# Substitutions at the interface of a nanobody and a diphosphokinase

The target is 2-amino-4-hydroxy-6-hydroxymethyldihydropteridine diphosphokinase from Bacillota.

Target sequence: MNKVYLSLGSNLGDREENLKKAVYELSRWEGITLKKLSPIYETKPVGYLDQGMFLNIAAEVETDIEPYDFLKVINEIEKKLKRERIIRWGPRTIDIDILLYGNISLSSEILTIPHPRMWERAFVLIPLNDINPAIKKGDVYISDLIEKLPDKEGVTRYKKDWYKEV

Starting nanobody (VHH), numbered sequentially along the chain: QVQLQESGGGLVQPGGSLRLSCAASGLIISIYDKSWYRQAPGKERELVATTIGDGGITQYADSVKGRFTISRDNAKNTVSLQMNSLKPEDTAVYYCNLLRGTRLSEFEYWGQGTQVTVSS

Here is the predicted structure of the unmutated complex.
Amino acid sequence: MNKVYLSLGSNLGDREENLKKAVYELSRWEGITLKKLSPIYETKPVGYLDQGMFLNIAAEVETDIEPYDFLKVINEIEKKLKRERIIRWGPRTIDIDILLYGNISLSSEILTIPHPRMWERAFVLIPLNDINPAIKKGDVYISDLIEKLPDKEGVTRYKKDWYKEV
Amino acid sequence: QVQLQESGGGLVQPGGSLRLSCAASGLIISIYDKSWYRQAPGKERELVATTIGDGGITQYADSVKGRFTISRDNAKNTVSLQMNSLKPEDTAVYYCNLLRGTRLSEFEYWGQGTQVTVSS
């Protein structure tokens, strides 16, 4: 059993409902156990064409599914939930990124673990800190990383206790 | 891992047609933006056609609008470009491109290219 940390986001349609559906699909997947969910945060876009406010969460799951097969699960969930995307780099129903997979390090064309950009974004680290404040980059706690991030001011608590258990 | 295999290029007379195909392995094309680019000798690579995500929204370069049609087959994991009424100006190496972005990640893959030659 491995602890897997995920970042989920939505900025198209009913954003909260999209997050609920994504978490539901994760929780019902054979071989995946939902362990922790962060509060929902509303976050400012950082990309050129990414103009809508996101809702973002972090999730901890446990699984024995191998990392590449787990990526396939993530892709299938995204496929099931992605109904509308109108422009390239535009608003999206759901984004799911794998941040950490147990204690492994992995780098390939399709999957890098730890996620190389997780440490640079407050919309990732703030929710992640809520569910596991012991996570470190090297010797540095993510709470210390958050303090130095210029985008931390764009991350606001949106809703606590937003998901009913399966 | 990920491979994009283009096929269907070749030599054709002006006014003729070709159908390019791009078979993908190691990923699921339905969650990617699917595009065809082309590059003529001595020119920069240019976007020819794109179909966004699984929604089927399409965009074309002005120079090919009405003549080219991008399509995909999710069951076969392929994206295609139907090229009709070909002109000498369409001569180029054509590249398949898959692009998927999240807030955090960018995944972009290119095929090796297939030559299209429209000879008068």
């Amino acid at each position: 059993m491995n602890k897997v940390y995920l970042s989920l986001g939505s900025n198209l349609g009913d954003r909260e409902e999209n997050l609920k559906k994504a978490v539901y699909e994760l929780s019902r997947w054979e071989g995946i156990t939902l362990k922790k969910l962060s509060p929902i945060y509303e976050t400012k876009p950082v990309g050129y064409l990414d103009q809508g406010m996101f809702l973002n969460i972090a999730a901890e799951v446990e699984t024995d599914i191998e990392p590449y097969d787990f990526l396939k699960v993530i892709n299938e969930i995204e496929k099931k939930l992605k109904r509308e995307r109108i422009i390239r780099w535009g608003p999206r129903t759901i984004d799911i990124d794998i941040l950490l997979y147990g204690n492994i390090s992995l780098s390939s064309e399709i999957l890098t673990i730890p996620h190389p950009r997780m440490w640079e974004r407050a919309f990732v680290l703030i929710p992640l800190n809520d569910i596991n404040p012991a996570i470190k980059k090297g010797d540095v706690y993510i709470s210390d990383l958050i303090e130095k991030l210029p985008d931390k001011e764009g991350v606001t608590r949106y809703k606590k206790d937003w998901y009913k258990e399966v | 891992q990920v491979q994009l295999q283009e096929s269907g290029g070749g030599l054709v007379q002006p006014g003729g047609s070709l159908r390019l195909s791009c078979a993908a392995s190691g990923l699921i094309i339905s969650i990617y933006d699917k595009s065809w680019y082309r590059q003529a000798p001595g020119k920069e690579r240019e976007l020819v056609a794109t179909t966004i995500g699984d929604g089927g929204i399409t965009q074309y370069a002005d120079s090919v609008k009405g003549r080219f049609t991008i399509s995909r087959d999710n069951a076969k994991n392929t994206v295609s470009l139907q090229m009709n009424s070909l002109k000498p100006e369409d001569t180029a190496v054509y590249y398949c491109n898959l692009l998927r972005g999240t807030r955090l990640s960018e995944f972009e893959y290119w095929g090796q290219g297939t030559q299209v030659t429209v000879s008068s």

All structures and binding outcomes described here are computed predictions, and none comes from an assay.

## The CDR3 loop

Trial 1 introduces G101E and F107Y into the binder's CDR3. G101 only grazes target W89, R92 and D95, and F107 sits loosely beside target E109 and I110. The pair likely makes a tighter binder than the starting design and is carried forward as the incumbent, the best design so far. E101 forms a salt bridge with target R85, rests against W89 and makes backbone hydrogen bonds involving R83 and W89. Since Y107 remains loosely engaged, filling the space at 101 is the more plausible source of the gain.

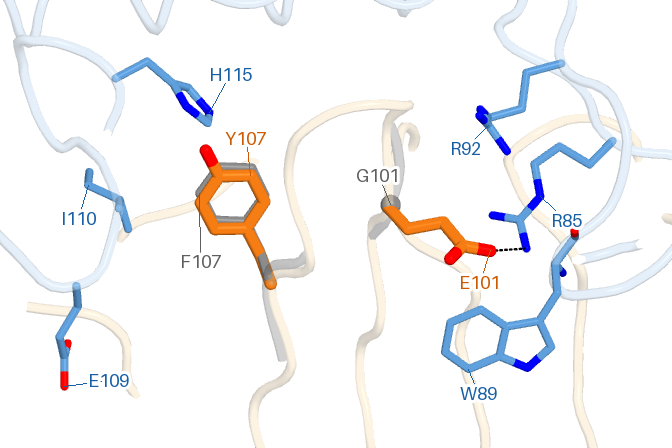
G101E and F107Y near target R85, W89 and I110, with old side chains in gray, new ones in orange and target residues in blue. Only one of the repeated predictions is pictured each time, with dashes for its possible hydrogen bonds; the text follows the consensus of the predictions, so the two can differ.

Trial 2 combines L99M and L104Y. Binder L99 brushes target R88, while L104 nestles among target D97, H115, R117, R121, F123 and V124, its backbone hydrogen-bonded to R117. The predicted affinity falls far below that of the incumbent. No reliable bound structure emerges, so new contacts cannot be assigned. Tyrosine may be too large for the space that leucine fills, although M99 could share the blame.

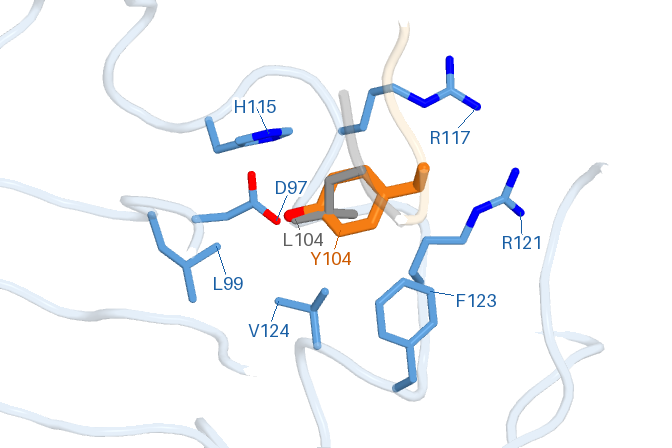
L104Y among target D97, H115, R117, F123 and V124.

Trial 3 pairs R103H with L104V, again replacing that enclosed leucine. Binder R103 hydrogen-bonds to target T43, N56 and the K44 backbone, lies against F54 and F123, and bonds through its own backbone to D95. The result is probably a much worse binder, and the incumbent stands. Here too the complex cannot be modelled with confidence. Both new side chains are shorter and less flexible, and may be unable to follow the paths of the originals.

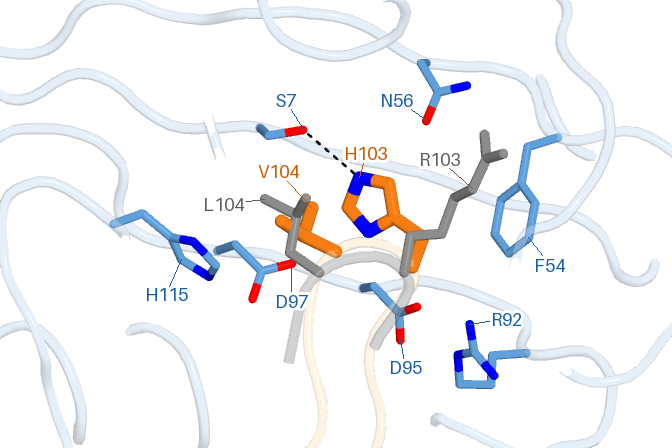
R103H and L104V with target F54, N56, D95, D97 and H115.

## CDR1, CDR2 and the flanks of CDR3

Trial 4 makes I28F and Y32F in CDR1, and E101R and Y107L in CDR3. Binder I28 touches target E76, Y32 has no steady partner, E101 pairs with target R85, and Y107 skims target E109 and I110. The variant is predicted to behave as an improved binder and becomes the incumbent. F28 meets target Y68, K72 and I110, while F32 and L107 also converge on I110, and binder I31 gains target L71. R101 keeps contact with target R83 and W89 but gives up the salt bridge and approaches the like charge of R92. The new hydrophobic cluster plausibly outweighs that cost, though no single substitution can be credited.

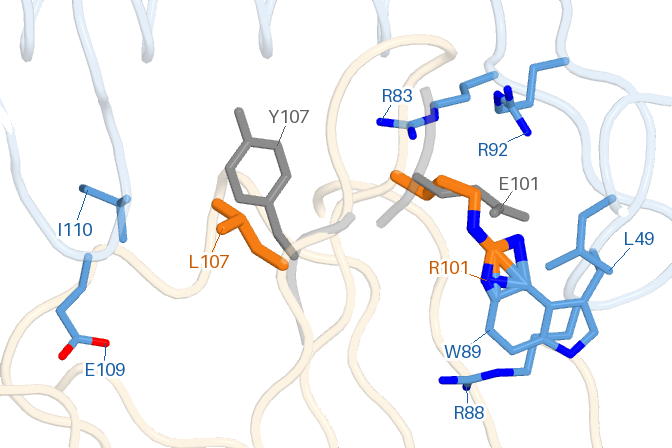
E101R and Y107L near target R83, W89, R92 and I110.

Trial 5 tests I57T in CDR2 with S105A in CDR3. Binder I57 leans on target E84, and S105 hydrogen-bonds to target D97 and H115. Together the substitutions likely make a far looser binder than the incumbent. T57 makes only glancing contact with target R85 and I86, and A105 with H115. The CDR1 cluster also loosens, as F28 leaves target Y68 and I110. Trimming side chains at two separate sites may leave too little to hold the binder in position.

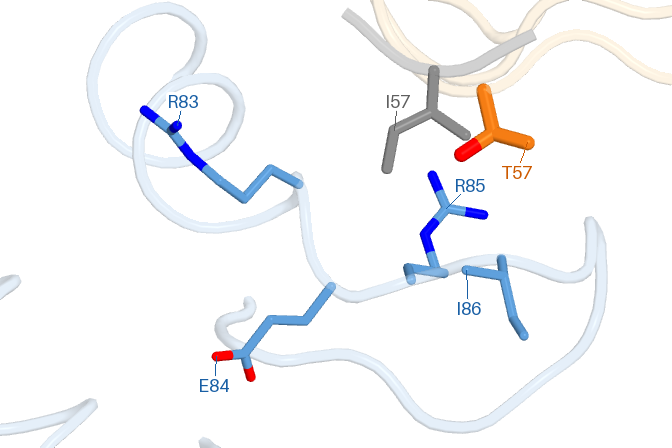
I57T beside target R83, E84, R85 and I86.

Trial 6 makes S105Y alone, replacing the same partner of target D97 and H115. Its computed affinity roughly equals that of the incumbent, which is retained. Y105 loses the hydrogen bonds but lays its ring against H115. The serine's bonds thus appear dispensable, at least when another contact takes their place.

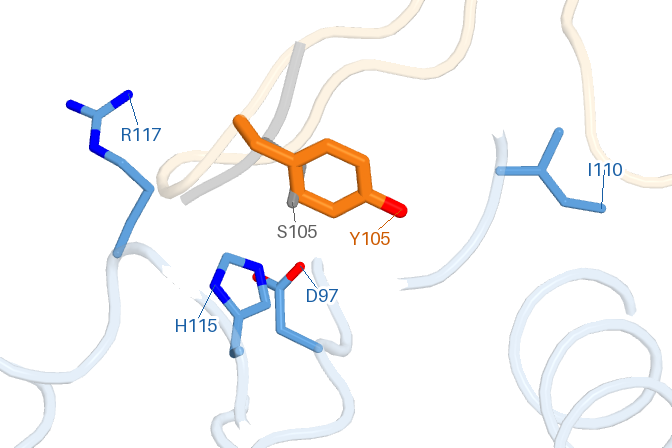
S105Y with target D97, H115 and R117.

Trial 7 introduces F28W and S30H in CDR1. Binder F28 contacts target Y68, K72 and I110, and the S30 backbone hydrogen-bonds to target N75. This is probably a worse binder, and it is set aside. W28 finds only the partners that phenylalanine already had, while H30 exchanges the N75 bond for contact with K72. Framework Y37 also loses its hydrogen bond to target R88, which suggests that the added bulk shifts the binder slightly.

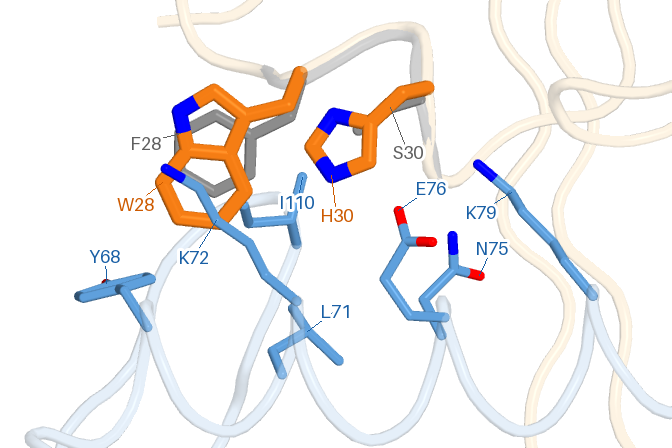
F28W and S30H near target Y68, K72, N75 and I110.

Trial 8 combines I31L with R103Y. Binder I31 rests against target L71 and N75, and R103 reaches past target F54 to T43 and N56. In the prediction the variant is severely compromised relative to the incumbent, and no dependable binding mode is found. Taken with R103H, this hints that rings fit poorly at 103, but neither substitution is tested alone.

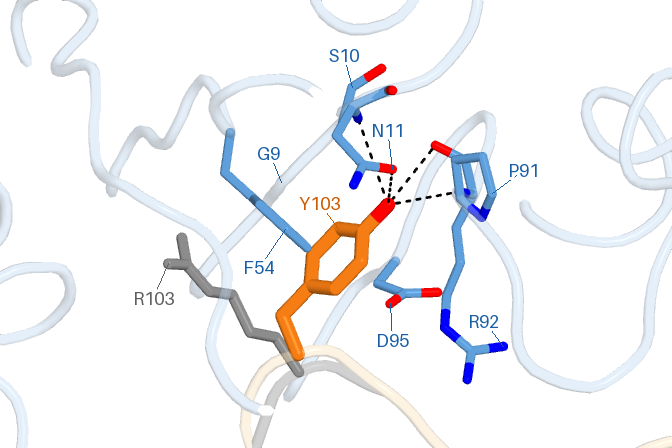
R103Y near target F54, R92 and D95.

Trial 9 makes E106L in CDR3, where the glutamate has only slight contact with target W89 and R117. The substitution likely yields a tighter binder and enters the incumbent. L106 is itself only lightly engaged, with target L49 and R117, so its own contacts do not explain the gain. Elsewhere binder D33 and I52 reach target K79, and R103 reaches target D50. Removing a charge with no firm partner may let the loops settle more favorably.

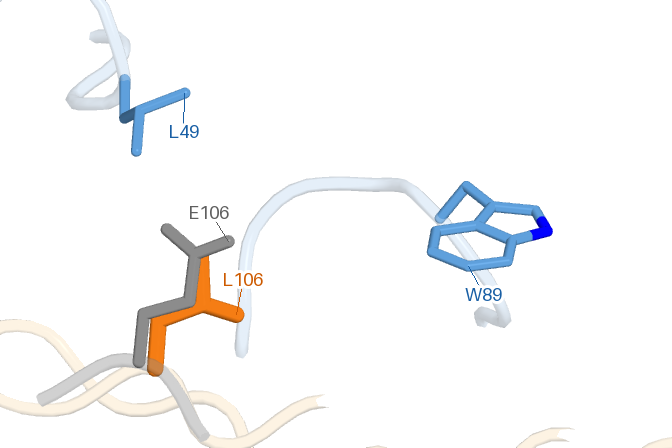
E106L near target L49 and W89.

Trial 10 makes I52N in CDR2, where the isoleucine lies against target K79. The predicted affinity exceeds that of the incumbent, and N52 is carried forward. It touches both target K79 and I86, and binder I57 gains E84 and R85, although the salt bridge from binder D33 to K79 is lost. A compact, neutral amide may suit this partly charged surface and allow CDR2 to lie closer.

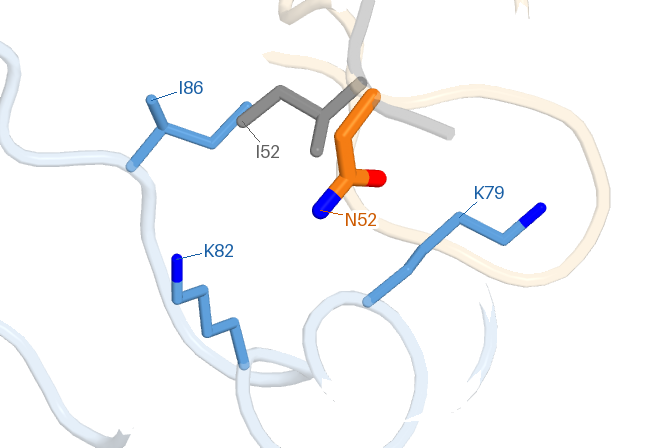
I52N with target K79, K82 and I86.

Trial 11 tests S30G, at the serine whose backbone bonds to target N75. The result is probably a much worse binder, and serine is kept. The backbone bond survives, and the only contact lost is between binder F28 and target Y68, which scarcely accounts for so large a drop. Glycine may make CDR1 too flexible to present its hydrophobic residues well.

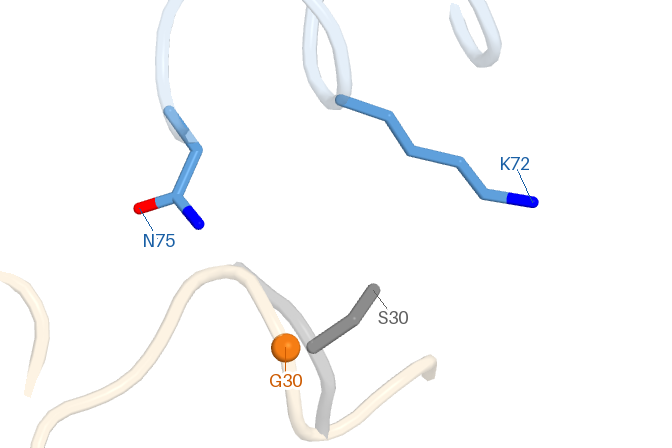
S30G beside target K72 and N75.

## CDR2 and CDR3 across the target surface

Trial 12 introduces D54Y, G56W, Q59D and L106I. In the incumbent, the D54 backbone bonds to target K79, which G56 grazes. Q59 lies along target R85 and I86 and bonds to the I86 backbone, and L106 now rests on target W89. The variant is modelled as a compromised binder and is not adopted. Y54 reaches target E76, W56 meets K79 and K80, D59 forms a salt bridge with R85, and I106 keeps W89. These additions apparently fail to repay the lost hydrogen bonds to target K79, I86, N75 and R88.

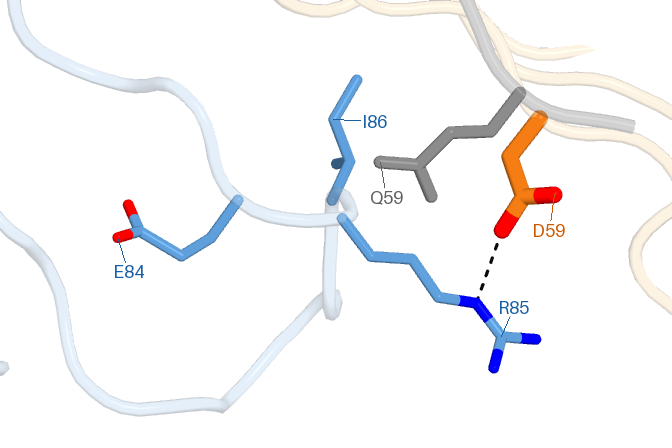
Q59D alongside target E84, R85 and I86.

Trial 13 pairs N52D with L106P. Binder N52 contacts target K79 and I86, and L106 contacts target W89. The pair likely makes a far looser binder than the incumbent. Despite the nearby lysines, D52 forms no salt bridge and only brushes target K82 and I86. P106 retains W89, but binder R100 loses its bond to target N75. An unpaired charge or a proline-constrained CDR3 could each be responsible.

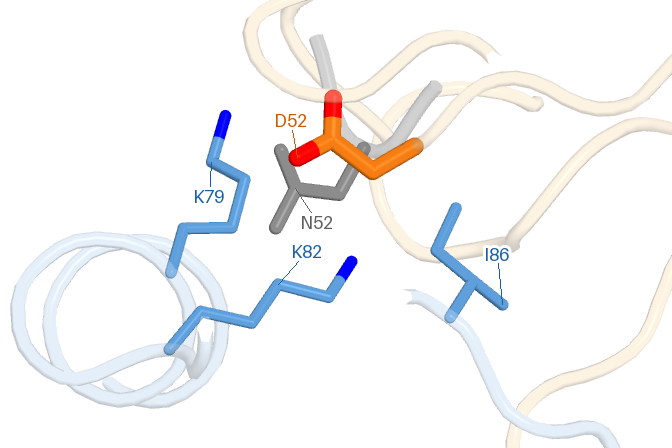
N52D with target K79, K82 and I86.

Trial 14 makes D54N, Q59R, T102L and L104R. Binder D54 and Q59 engage target K79, R85 and I86, T102 touches target D95 and hydrogen-bonds to D97, and L104 sits against target H115, F123 and V124. The expected affinity trails the incumbent's by a wide margin, and no trustworthy complex is obtained. L102 cannot supply the threonine's hydroxyl, and R104 would put a long, charged side chain in a partly hydrophobic recess near target R117. Either is a plausible cause, and the CDR2 changes may contribute.

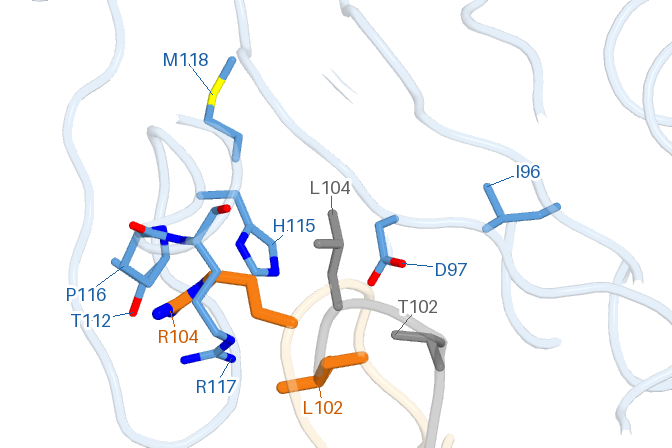
L104R and T102L laid onto the earlier design's pose, near target D97, H115 and R117.

Trial 15 combines S30R, G56R, L99F and S105R. Binder S30 bonds to target N75, G56 skims K79, L99 lies against R88 and W89, and S105 bonds to D97 and H115. This is probably a worse binder, so the incumbent stays. R30 forms a salt bridge with target E76, R56 bonds to the K80 backbone, F99 keeps the leucine's partners, and R105 turns toward the backbone of E109 and I110. However, binder N52 loses target I86, and R100 loses its bond to the I96 backbone. The added positive charge may be unwelcome on a surface already rich in lysine and arginine.

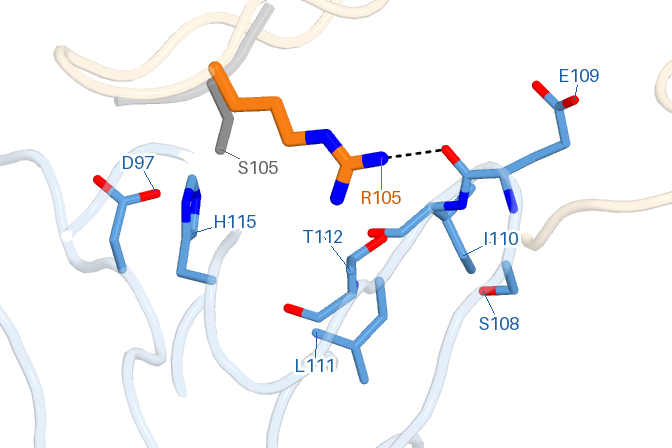
S105R near target D97, E109, I110 and H115.

Trial 16 tests R103Q with Y109F. Binder R103 now has a salt bridge with target D50 alongside its contacts with T43, K44, F54, N56, D95 and F123, and Y109 bonds to the backbone of target E109. The variant is predicted to behave much like the incumbent and does not replace it. Q103 gives up T43, K44 and D50 but keeps the rest, while F109 meets target I110. A flexible polar side chain may therefore matter more at 103 than the charge, unless F109 masks a loss.

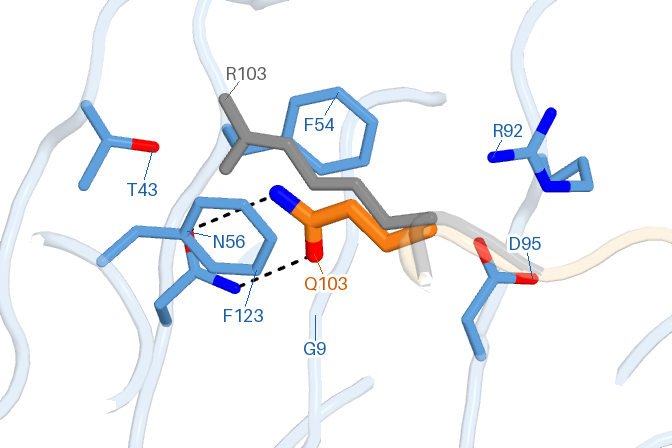
R103Q with target T43, F54, N56, D95 and F123.

## The interface as a whole

The best design is that of trial 10, which differs from the start by I28F, Y32F, I52N, G101R, E106L and F107L. It is predicted to bind far better than the starting nanobody, and its interface is modelled with confidence.

Final sequence: QVQLQESGGGLVQPGGSLRLSCAASGLFISIFDKSWYRQAPGKERELVATTNGDGGITQYADSVKGRFTISRDNAKNTVSLQMNSLKPEDTAVYYCNLLRRTRLSLLEYWGQGTQVTVSS

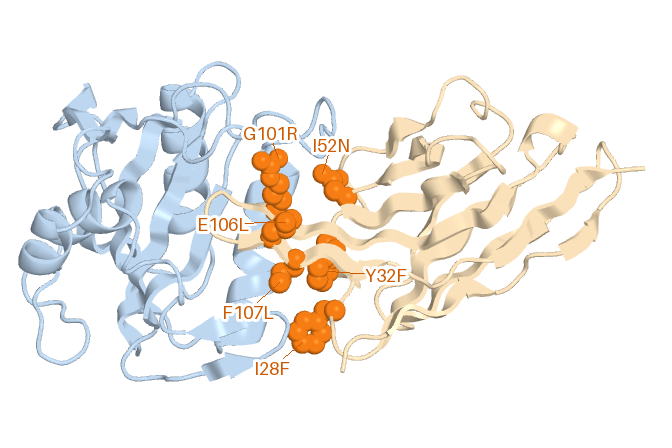
The final complex, with the target in pale blue, the binder in pale orange and side chains that differ from the start as orange spheres.

The predictions favor a CDR3 anchored by binder positions 102 to 104: threonine bonding to target D97, a flexible polar residue such as arginine or glutamine reaching past F54 to N56, and leucine against H115, F123 and V124. Every variant that replaces L104 or puts a ring at 103 fares very poorly, though always alongside other changes. Position 105 accepts serine or tyrosine beside target H115.

Around this anchor, the predictions favor hydrophobic side chains at binder positions 28, 31, 32 and 107, covering target Y68, L71 and I110. They also favor a long side chain at 101 against target W89, leucine over glutamate at 106, and asparagine at 52, with I57 and Q59 lying along target E84 to I86. They argue against glycine at 30, and less conclusively against an acid at 52, proline at 106 and extra bulk or positive charge in CDR1 and CDR2 that displaces existing hydrogen bonds.